# Fitting an antibody to a bacterial YlxR family protein

This site on a bacterial YlxR family protein poses a mixed chemical problem: acidic and basic side chains crowd together on a helix, beside loops and strands bearing hydrophobic groups. An antibody Fv has to accommodate both kinds of surface.

Target: MLENYKKIERLCIVCRKKKSKGDLIRITRTPDGLVKIDLFKKLPGRGAYICSTIDCISKLKREDSLAYALKTKINREQFAEIKRELESLLERGDVKGESL

Starting antibody: VH: QVQLVESGAEVKKPGSSVKVSCKASGGSLNYYFISWVRQAPGRGLEWMGRFFPIYGMANYAQNFPGRVTITADKSTSTVYMELRSLTSDDTAVYYCARDDYVRGLDVWGQGTMVTVSS VL: AIRMTQSPSTLSASVGDRVTITCRASQTIKRLLAWYQQKPGKAPKLLIYDASRLQSGVPSRFSGSGSGTEFTLTISSLQPDDFATYYCQQYRFPPPYTFGQGTRLEIK

In silico complex, binder last:
């Protein structure tokens, strides 16, 4: 399963370029309406993908990027938390999830 | 926000089993790993295992071979840890914790005291 | 399993002091290290994740650093509320995710 992520491409919601799914961070809206980072790319629901780069993460917008892509409202506190988590993953340098 | 509430204290005899529950309020556990950590009186923290409710996936520490089972009821957002073949060495407080892979164990239950005595 | 060793086991300090607690891993854990604070009779509380990221609501006098095998938790100016036991934990896949043995921070 995880090796197939490198063959599959998705559009980054910020820079709008196609990248290998394995090089992108997935943010999901679960069926229950939870918006969270899906590091392992295993969670159900609508997905949005972003490059693990300073350029894309710094330019991520709450409404025009993330809420639009997930087709749901995202309040400022939720967005700030997600952005902080993305910054942590960038510093860590590992966008691939561990094997489940 | 999210709070984890564990079941009440238990007193058990050697050779029996205990099953501790962990229920979320203010959110759901279904989309997170849930870890169980125990602490014997006066001792440090010991990771026991984790469970991912949405897919039923588990990982267990090697020092509990075949004795620990972690399960969940997704409809009630409740996770259970069962420890079998109890000895007095299993006397400890048992914590559940939400395992946010990015942040480690970011939300903890209040702990469940399990006392094993004859 | 990755062994985590904390030092010191006990640390005595006064309010206002700068204190440093170290944590050493038996093999590299990159930056996958968390610090927890625990007070008697209470559950642990997450302070630091990813070696250096401060958890929401944690005072800025707490900081973490390190990568690979050597990590530190620093309290820049000790407050009365900071007297507690501190644990590091590695969470690098694959599990188990092991804890250090703890450091008890005492007043004076």
């Amino acid at each position: 399963m995880l090796e197939n992520y490198k063959k599959i491409e998705r559009l980054c919601i910020v820079c709008r370029k196609k990248k290998s799914k394995g090089d992108l961070i997935r943010i999901t809206r679960t069926p229950d309406g939870l918006v969270k980072i899906d590091l392992f790319k295993k969670l159900p629901g609508r997905g949005a993908y972003i490059c693990s780069t300073i350029d894309c993460i710094s330019k991520l917008k709450r409404e025009d990027s993330l809420a639009y892509a997930l087709k749901t409202k995202i309040n400022r506190e939720q967005f700030a938390e997600i952005k902080r988590e993305l910054e942590s993953l960038l510093e860590r340098g590992d966008v691939k999830g561990e094997s489940l | 926000q999210v709070q984890l509430v564990e079941s009440g204290a238990e007193v058990k005899k050697p050779g029996s089993s205990v099953k501790v529950s962990c229920k979320a309020s203010g959110g759901s556990l279904n989309y997170y790993f849930i870890s169980w950590v125990r602490q014997a009186p006066g001792r440090g923290l010991e990771w026991m295992g984790r469970f991912f409710p949405i897919y039923g996936m588990a990982n267990y520490a090697q020092n509990f071979p075949g004795r620990v089972t972690i399960t969940a009821d997704k409809s009630t957002s409740t996770v259970y840890m069962e420890l079998r073949s109890l000895t007095s060495d299993d006397t400890a407080v048992y914590y559940c914790a939400r395992d946010d892979y990015v942040r480690g164990l970011d939300v903890w239950g209040q702990g469940t005291m399990v006392t094993v005595s004859s | 399993a990755i062994r985590m060793t904390q030092s010191p086991s006990t640390l005595s300090a006064s309010v206002g002091d700068r204190v440093t607690i170290t944590c050493r891993a038996s093999q590299t854990i990159k930056r996958l290290l968390a610090w927890y604070q625990q007070k008697p009779g209470k559950a642990p509380k997450l302070l630091i994740y990813d070696a250096s990221r401060l958890q929401s609501g944690v005072p800025s006098r707490f900081s973490g650093s390190g990568s690979g095998t050597e990590f530190t938790l620093t309290i820049s100016s000790l407050q009365p509320d900071d007297f507690a036991t501190y644990y590091c934990q590695q969470y690098r896949f694959p599990p188990p995710y092991t804890f250090g043995q703890g450091t008890r921070l005492e007043i004076k």

All structures and binding outcomes here come from prediction, not measurement. Numbering is sequential along each chain. Antibody residues are marked VH or VL, and all others belong to the target. Each variant is built on the running best, initially the starting antibody.

## The helix and the neighbouring loop

Problem: Does VL L32->A leave binding intact?

Solution: Yes, and it is predicted to improve it. Leucine rests against target R92, which alanine only grazes, while VH Y101 gains contact with target L89. The smaller side chain may let its neighbours settle more favourably. The mutation is kept.

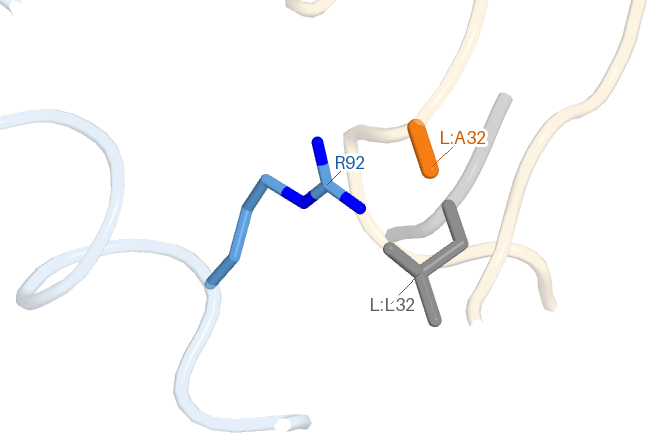
VL L32->A beside target R92, with the old side chain gray, the new one orange and the target blue. In every panel, a dashed line is a polar contact in that particular model; the text goes by what most predictions agree on, which may be fewer bonds.

Problem: What is VH Y55->W likely to do to binding?

Solution: Likely diminish it. Tyrosine lies against target K42 and L43 and hydrogen-bonds to both backbones. Tryptophan retains only the K42 interactions, suggesting that the larger ring fits this loop less well. Tyrosine stays.

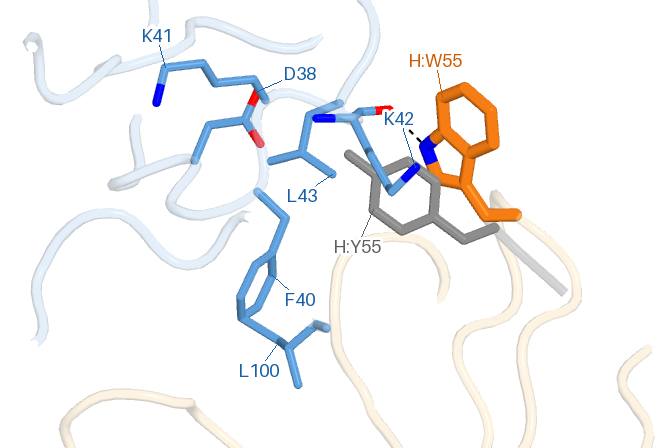
VH Y55->W near target F40, K42 and L43.

Problem: Is the antibody a worse binder after VL Y49->F than the running best is?

Solution: Yes, it is predicted to bind worse. This framework ring skims the target either way, at R84 before and S88 after, so its own contacts explain little. VH R103 loses its packing against target E85, possibly an indirect cost of removing the hydroxyl. The mutation is dropped.

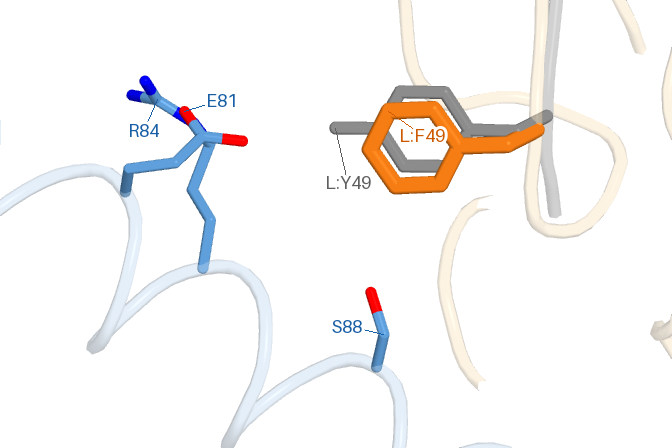
VL Y49->F near target E81, R84 and S88.

## The first VH loop and the helix charges

Problem: Relative to the running best, is the variant with VH Y31->F, VH V102->E and VL D50->Q a tighter or a looser binder?

Solution: Far looser, by prediction. No reliable bound arrangement emerges, leaving only the old contacts as clues. VH Y31 hydrogen-bonds to target D32, VH V102 sits against E85, and VL D50 forms a salt bridge with R92. Removing a hydroxyl, placing acid beside acid and breaking a charge pair could each hurt. None is kept.

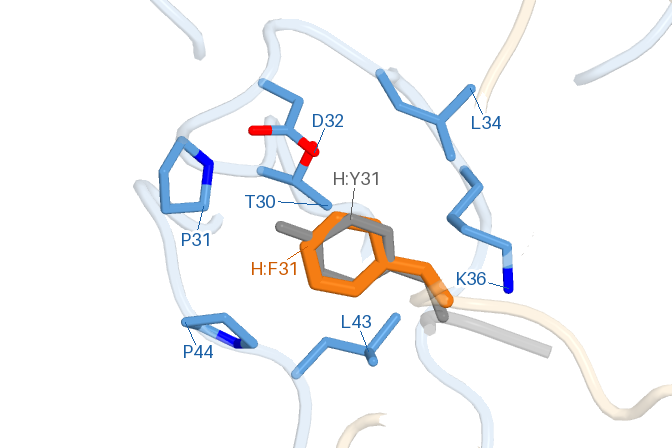
VH Y31->F with target T30, D32, L34 and P44.

Problem: Do VH I34->V and VL R53->Y weaken binding?

Solution: No, they strengthen predicted binding. VL position 53 trades a hydrogen bond to target S88 and a salt bridge with E91 for ring packing against R84. VH position 34 has no lasting target contact either way. Elsewhere, VH Y55 moves its hydrogen bonds to target D38 and the F40 backbone. Neither mutation can be credited alone, and both carry forward.

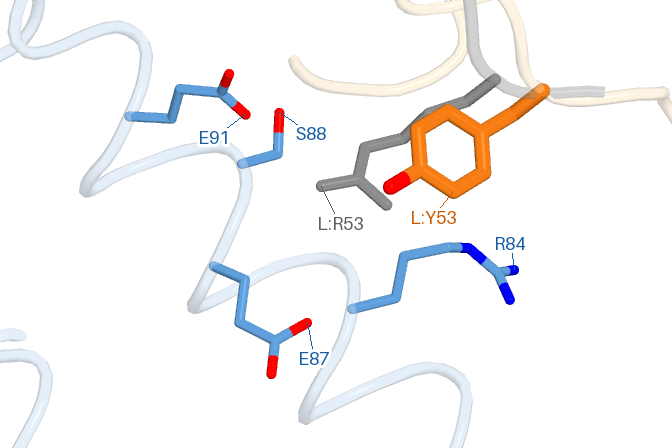
VL R53->Y near target R84, S88 and E91.

Problem: What is the expected binding outcome of VH Y31->P, VH Y32->N and VL Y91->R?

Solution: Probably greatly diminished binding. VH Y31 spreads across target T30, D32, L34 and P44, whereas proline meets only K36, and VH N32 makes no stable contact. VL R91 brings a positive charge close to target R92, and the antibody shifts. Lost aromatic packing and repulsion are both plausible causes. The running best stands.

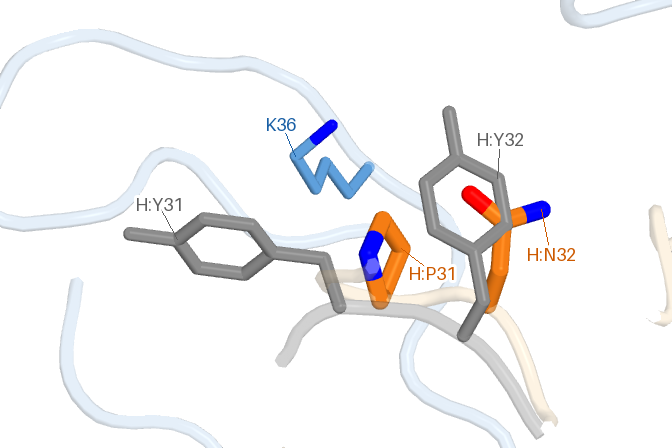
VH Y31->P and VH Y32->N near target K36, with the old antibody overlaid on the new pose.

Problem: Do VH Y31->H and VL F93->M leave binding intact?

Solution: No, they severely impair modelled binding. Histidine still reaches target T30 and P44 but loses the hydrogen bonds to D32 and K36. Methionine touches target L39 and D94, giving up phenylalanine's contacts with F40 and V95. Either original ring may matter, and both stay.

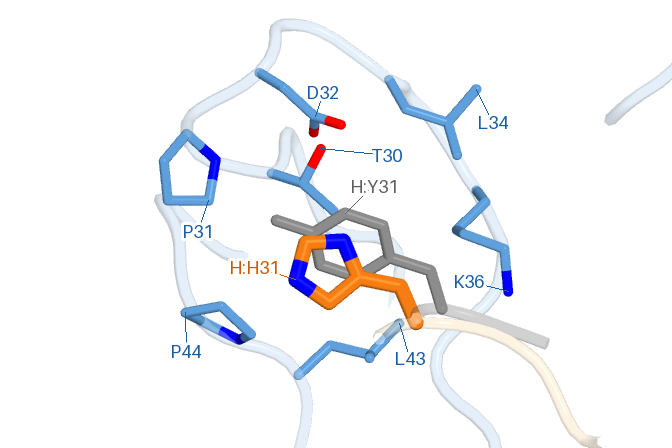
VH Y31->H among target T30, D32, K36 and P44.

Problem: What are VH R103->D and VL R31->W likely to do to binding?

Solution: Likely diminish it sharply. VH R103 pairs with target E85, and VL R31 with E91. The variant cannot be placed on the target with confidence, but reversing one charge and removing the other presumably suits these glutamates poorly. Both arginines remain.

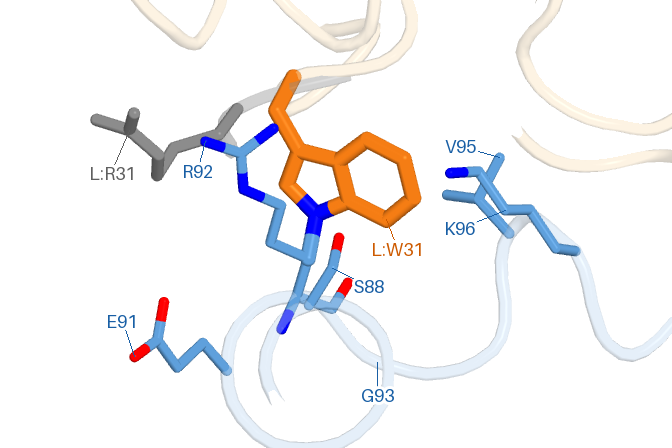
VL R31->W with target S88, E91 and R92.

## The third loops of VH and VL

Problem: Is the antibody a worse binder after VH I54->S, VL Y91->D and VL P95->N?

Solution: No, it is predicted to bind better. VL D91 keeps the backbone hydrogen bond to target R92 and replaces ring packing with a salt bridge. VH S54 has little of isoleucine's contact with target L43, and VL position 95 makes no lasting contact. Salt bridges also appear from VH D100 to target K36 and from VH R103 to E81. Better charge pairing may explain the gain, though no mutation is isolated. All three are kept.

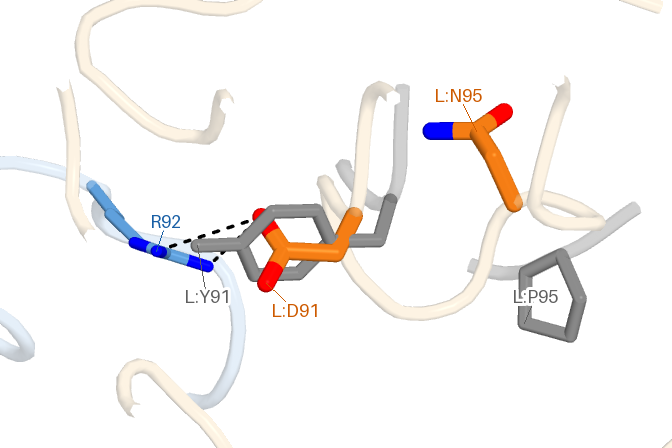
VL Y91->D and VL P95->N with target R92.

Problem: Is the variant with VH Y101->S and VH V102->I a tighter or a looser binder than the running best?

Solution: Much looser, as computed. Tyrosine contacts target L39 and L89 and hydrogen-bonds to D94, while serine keeps only L39. Isoleucine reaches target I37, L39, E85 and L89 as the antibody moves, but this apparently fails to compensate. The variant is set aside.

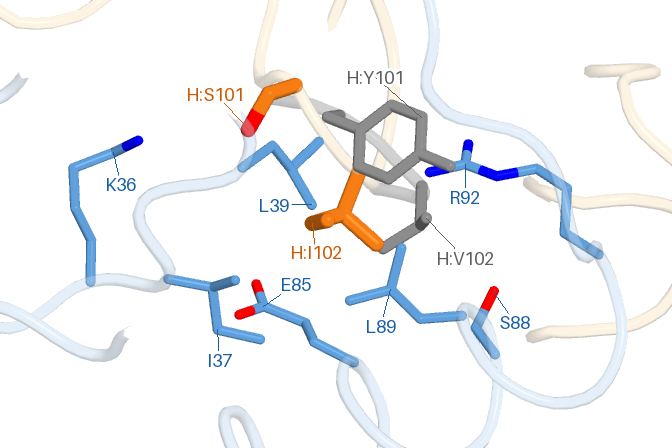
VH Y101->S and VH V102->I near target L39, E85 and L89.

Problem: Do VH Y101->S and VL A32->L weaken binding?

Solution: Yes, predicted binding falls steeply. Serine loses tyrosine's contacts and makes only a backbone hydrogen bond to target R92 in a shifted complex. Leucine, like alanine, touches R92. The repeated loss with serine suggests that the ring matters, although restoring leucine also undoes an earlier gain. Neither mutation is kept.

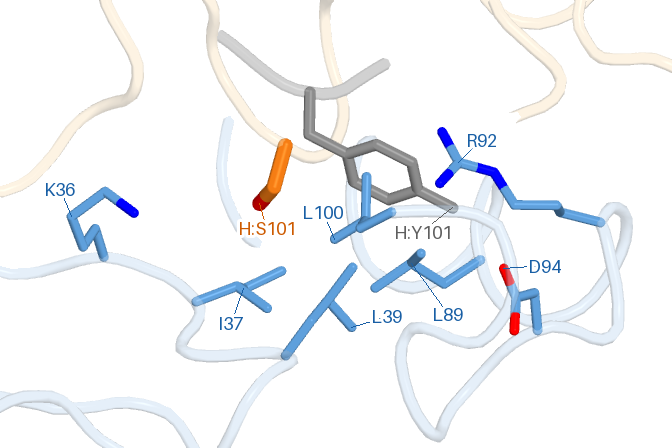
VH Y101->S among target L39, L89, R92 and D94.

## The VL surface along the helix

Problem: What is the expected binding outcome of VH A58->G, VL Y49->K and VL R92->I?

Solution: Probably improved binding. Lysine loses tyrosine's hydrogen bond to target R84 and lies near its like charge, but gains a salt bridge with E81. VL I92 gives up arginine's bonds to target D94 and the R92 backbone, and VH G58 just brushes L100. VH F33 and VH M57 gain packing on the target's tail. The gains seem to outweigh the losses, and all three mutations carry forward together.

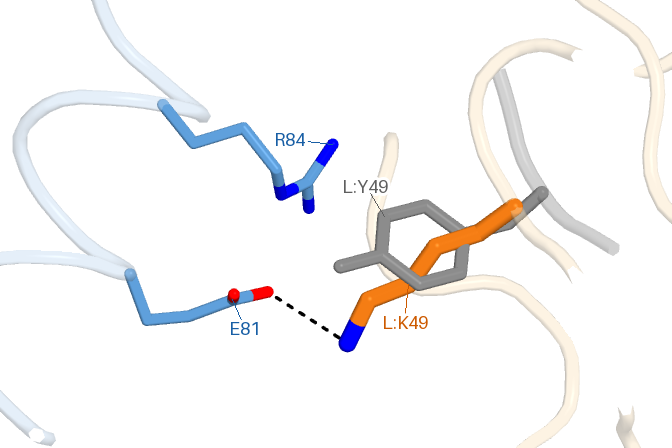
VL Y49->K beside target E81 and R84.

Problem: Do VH Y31->Q, VH D100->E and VL K49->D leave binding intact?

Solution: No, they are expected to impair it badly. Glutamine loses contact with target D32 and P44. VH E100 loses the salt bridge to K36 while staying near acidic E85. VL D49 pairs with target R84 in place of E81, so the other two mutations may be the costlier ones. The running best is unchanged.

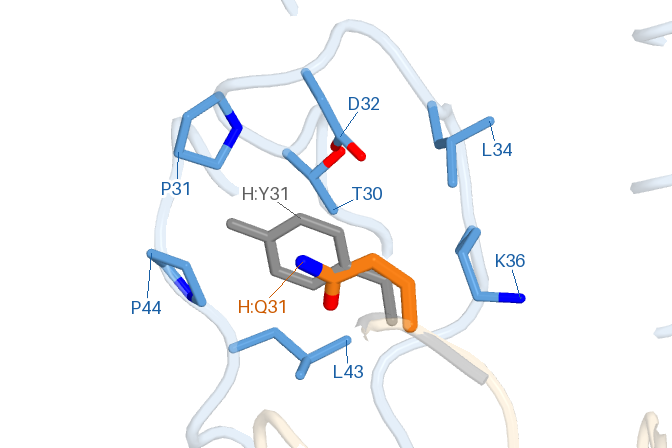
VH Y31->Q near target D32, L34, K36 and P44.

Problem: What are VH F33->A, VL K30->T and VL D91->Y likely to do to binding?

Solution: Likely diminish it greatly. Alanine no longer reaches target L100, threonine lacks lysine's hydrogen bonds to the E91 and R92 backbones, and tyrosine touches R92 without a salt bridge. The antibody also shifts. Any of these losses could contribute, and the variant is dropped.

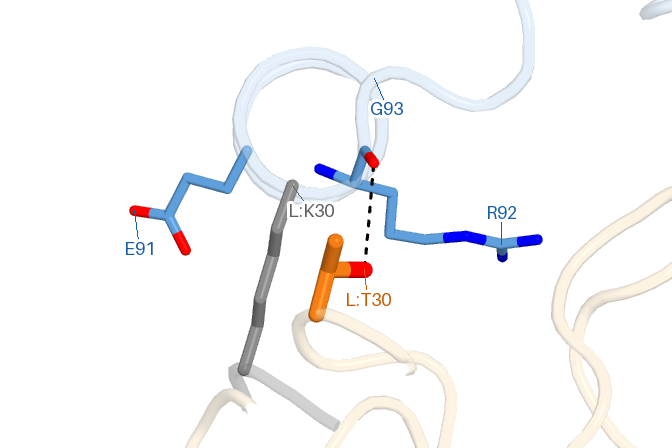
VL K30->T beside target E91, R92 and G93.

Problem: Is the antibody a worse binder after VL D50->Y and VL D91->G?

Solution: Yes, it is predicted to bind far worse. Both aspartates form salt bridges with target R92, and VL D50 also pairs with R84. Tyrosine lies along target S88, E91 and R92, while glycine makes no lasting contact. Neutral packing appears a poor substitute for these charge pairs, and both aspartates stay.

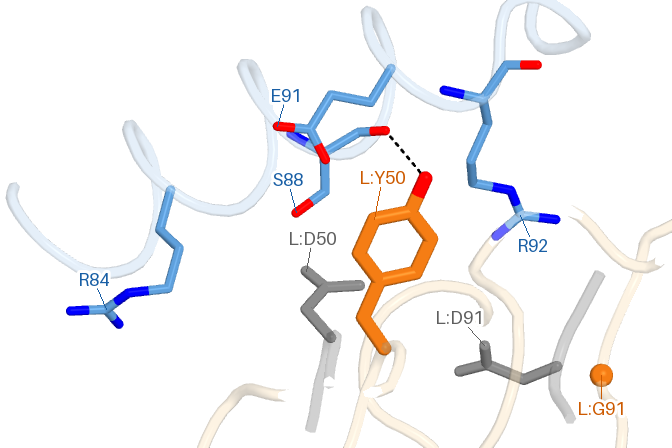
VL D50->Y and VL D91->G near target R84, S88, E91 and R92.

## The interface as a whole

The overall best design carries VH I34->V, I54->S and A58->G, with VL L32->A, Y49->K, R53->Y, Y91->D, R92->I and P95->N. It is predicted to bind far better than the starting antibody, through a confidently modelled interface.

Final antibody: VH: QVQLVESGAEVKKPGSSVKVSCKASGGSLNYYFVSWVRQAPGRGLEWMGRFFPSYGMGNYAQNFPGRVTITADKSTSTVYMELRSLTSDDTAVYYCARDDYVRGLDVWGQGTMVTVSS VL: AIRMTQSPSTLSASVGDRVTITCRASQTIKRALAWYQQKPGKAPKLLIKDASYLQSGVPSRFSGSGSGTEFTLTISSLQPDDFATYYCQQDIFPNPYTFGQGTRLEIK

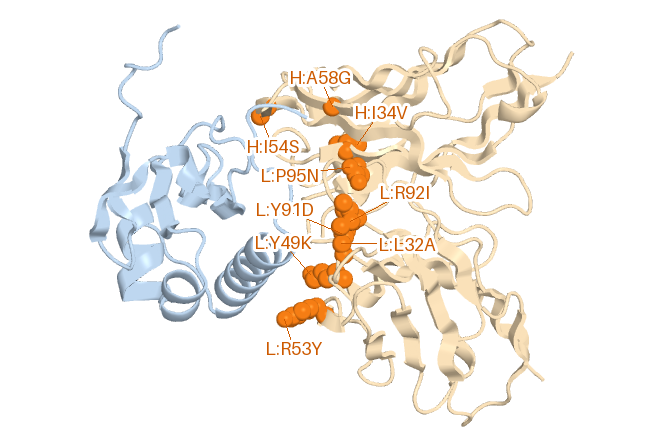
The final complex, with the target pale blue, the antibody pale orange and side chains that differ from the start as orange spheres.

Along the helix, the predictions favor matching charges locally. Acidic VL D50 and VL D91 meet target R92, basic VH R103 meets E81 and E85, and VL K49 also reaches E81. VL Y53 rests its ring on target R84, and small alanine is preferred to leucine at VL position 32. On the nearby strand, VH D100 pairs with target K36.

Over the hydrophobic patches, they favor aromatic side chains: VH Y31 on target L34 and P44, VH Y55 along F40 and L43, VH Y101 against L39 and L89, and VL F93 on L39, F40 and L100.

They disfavor tryptophan at VH position 55 and phenylalanine at VL position 49, each tested alone. Less certainly, because the mutations come in groups, they argue against replacing VH Y31 or VH Y101, putting acids at VH positions 102 and 103, and removing the aspartates around target R92.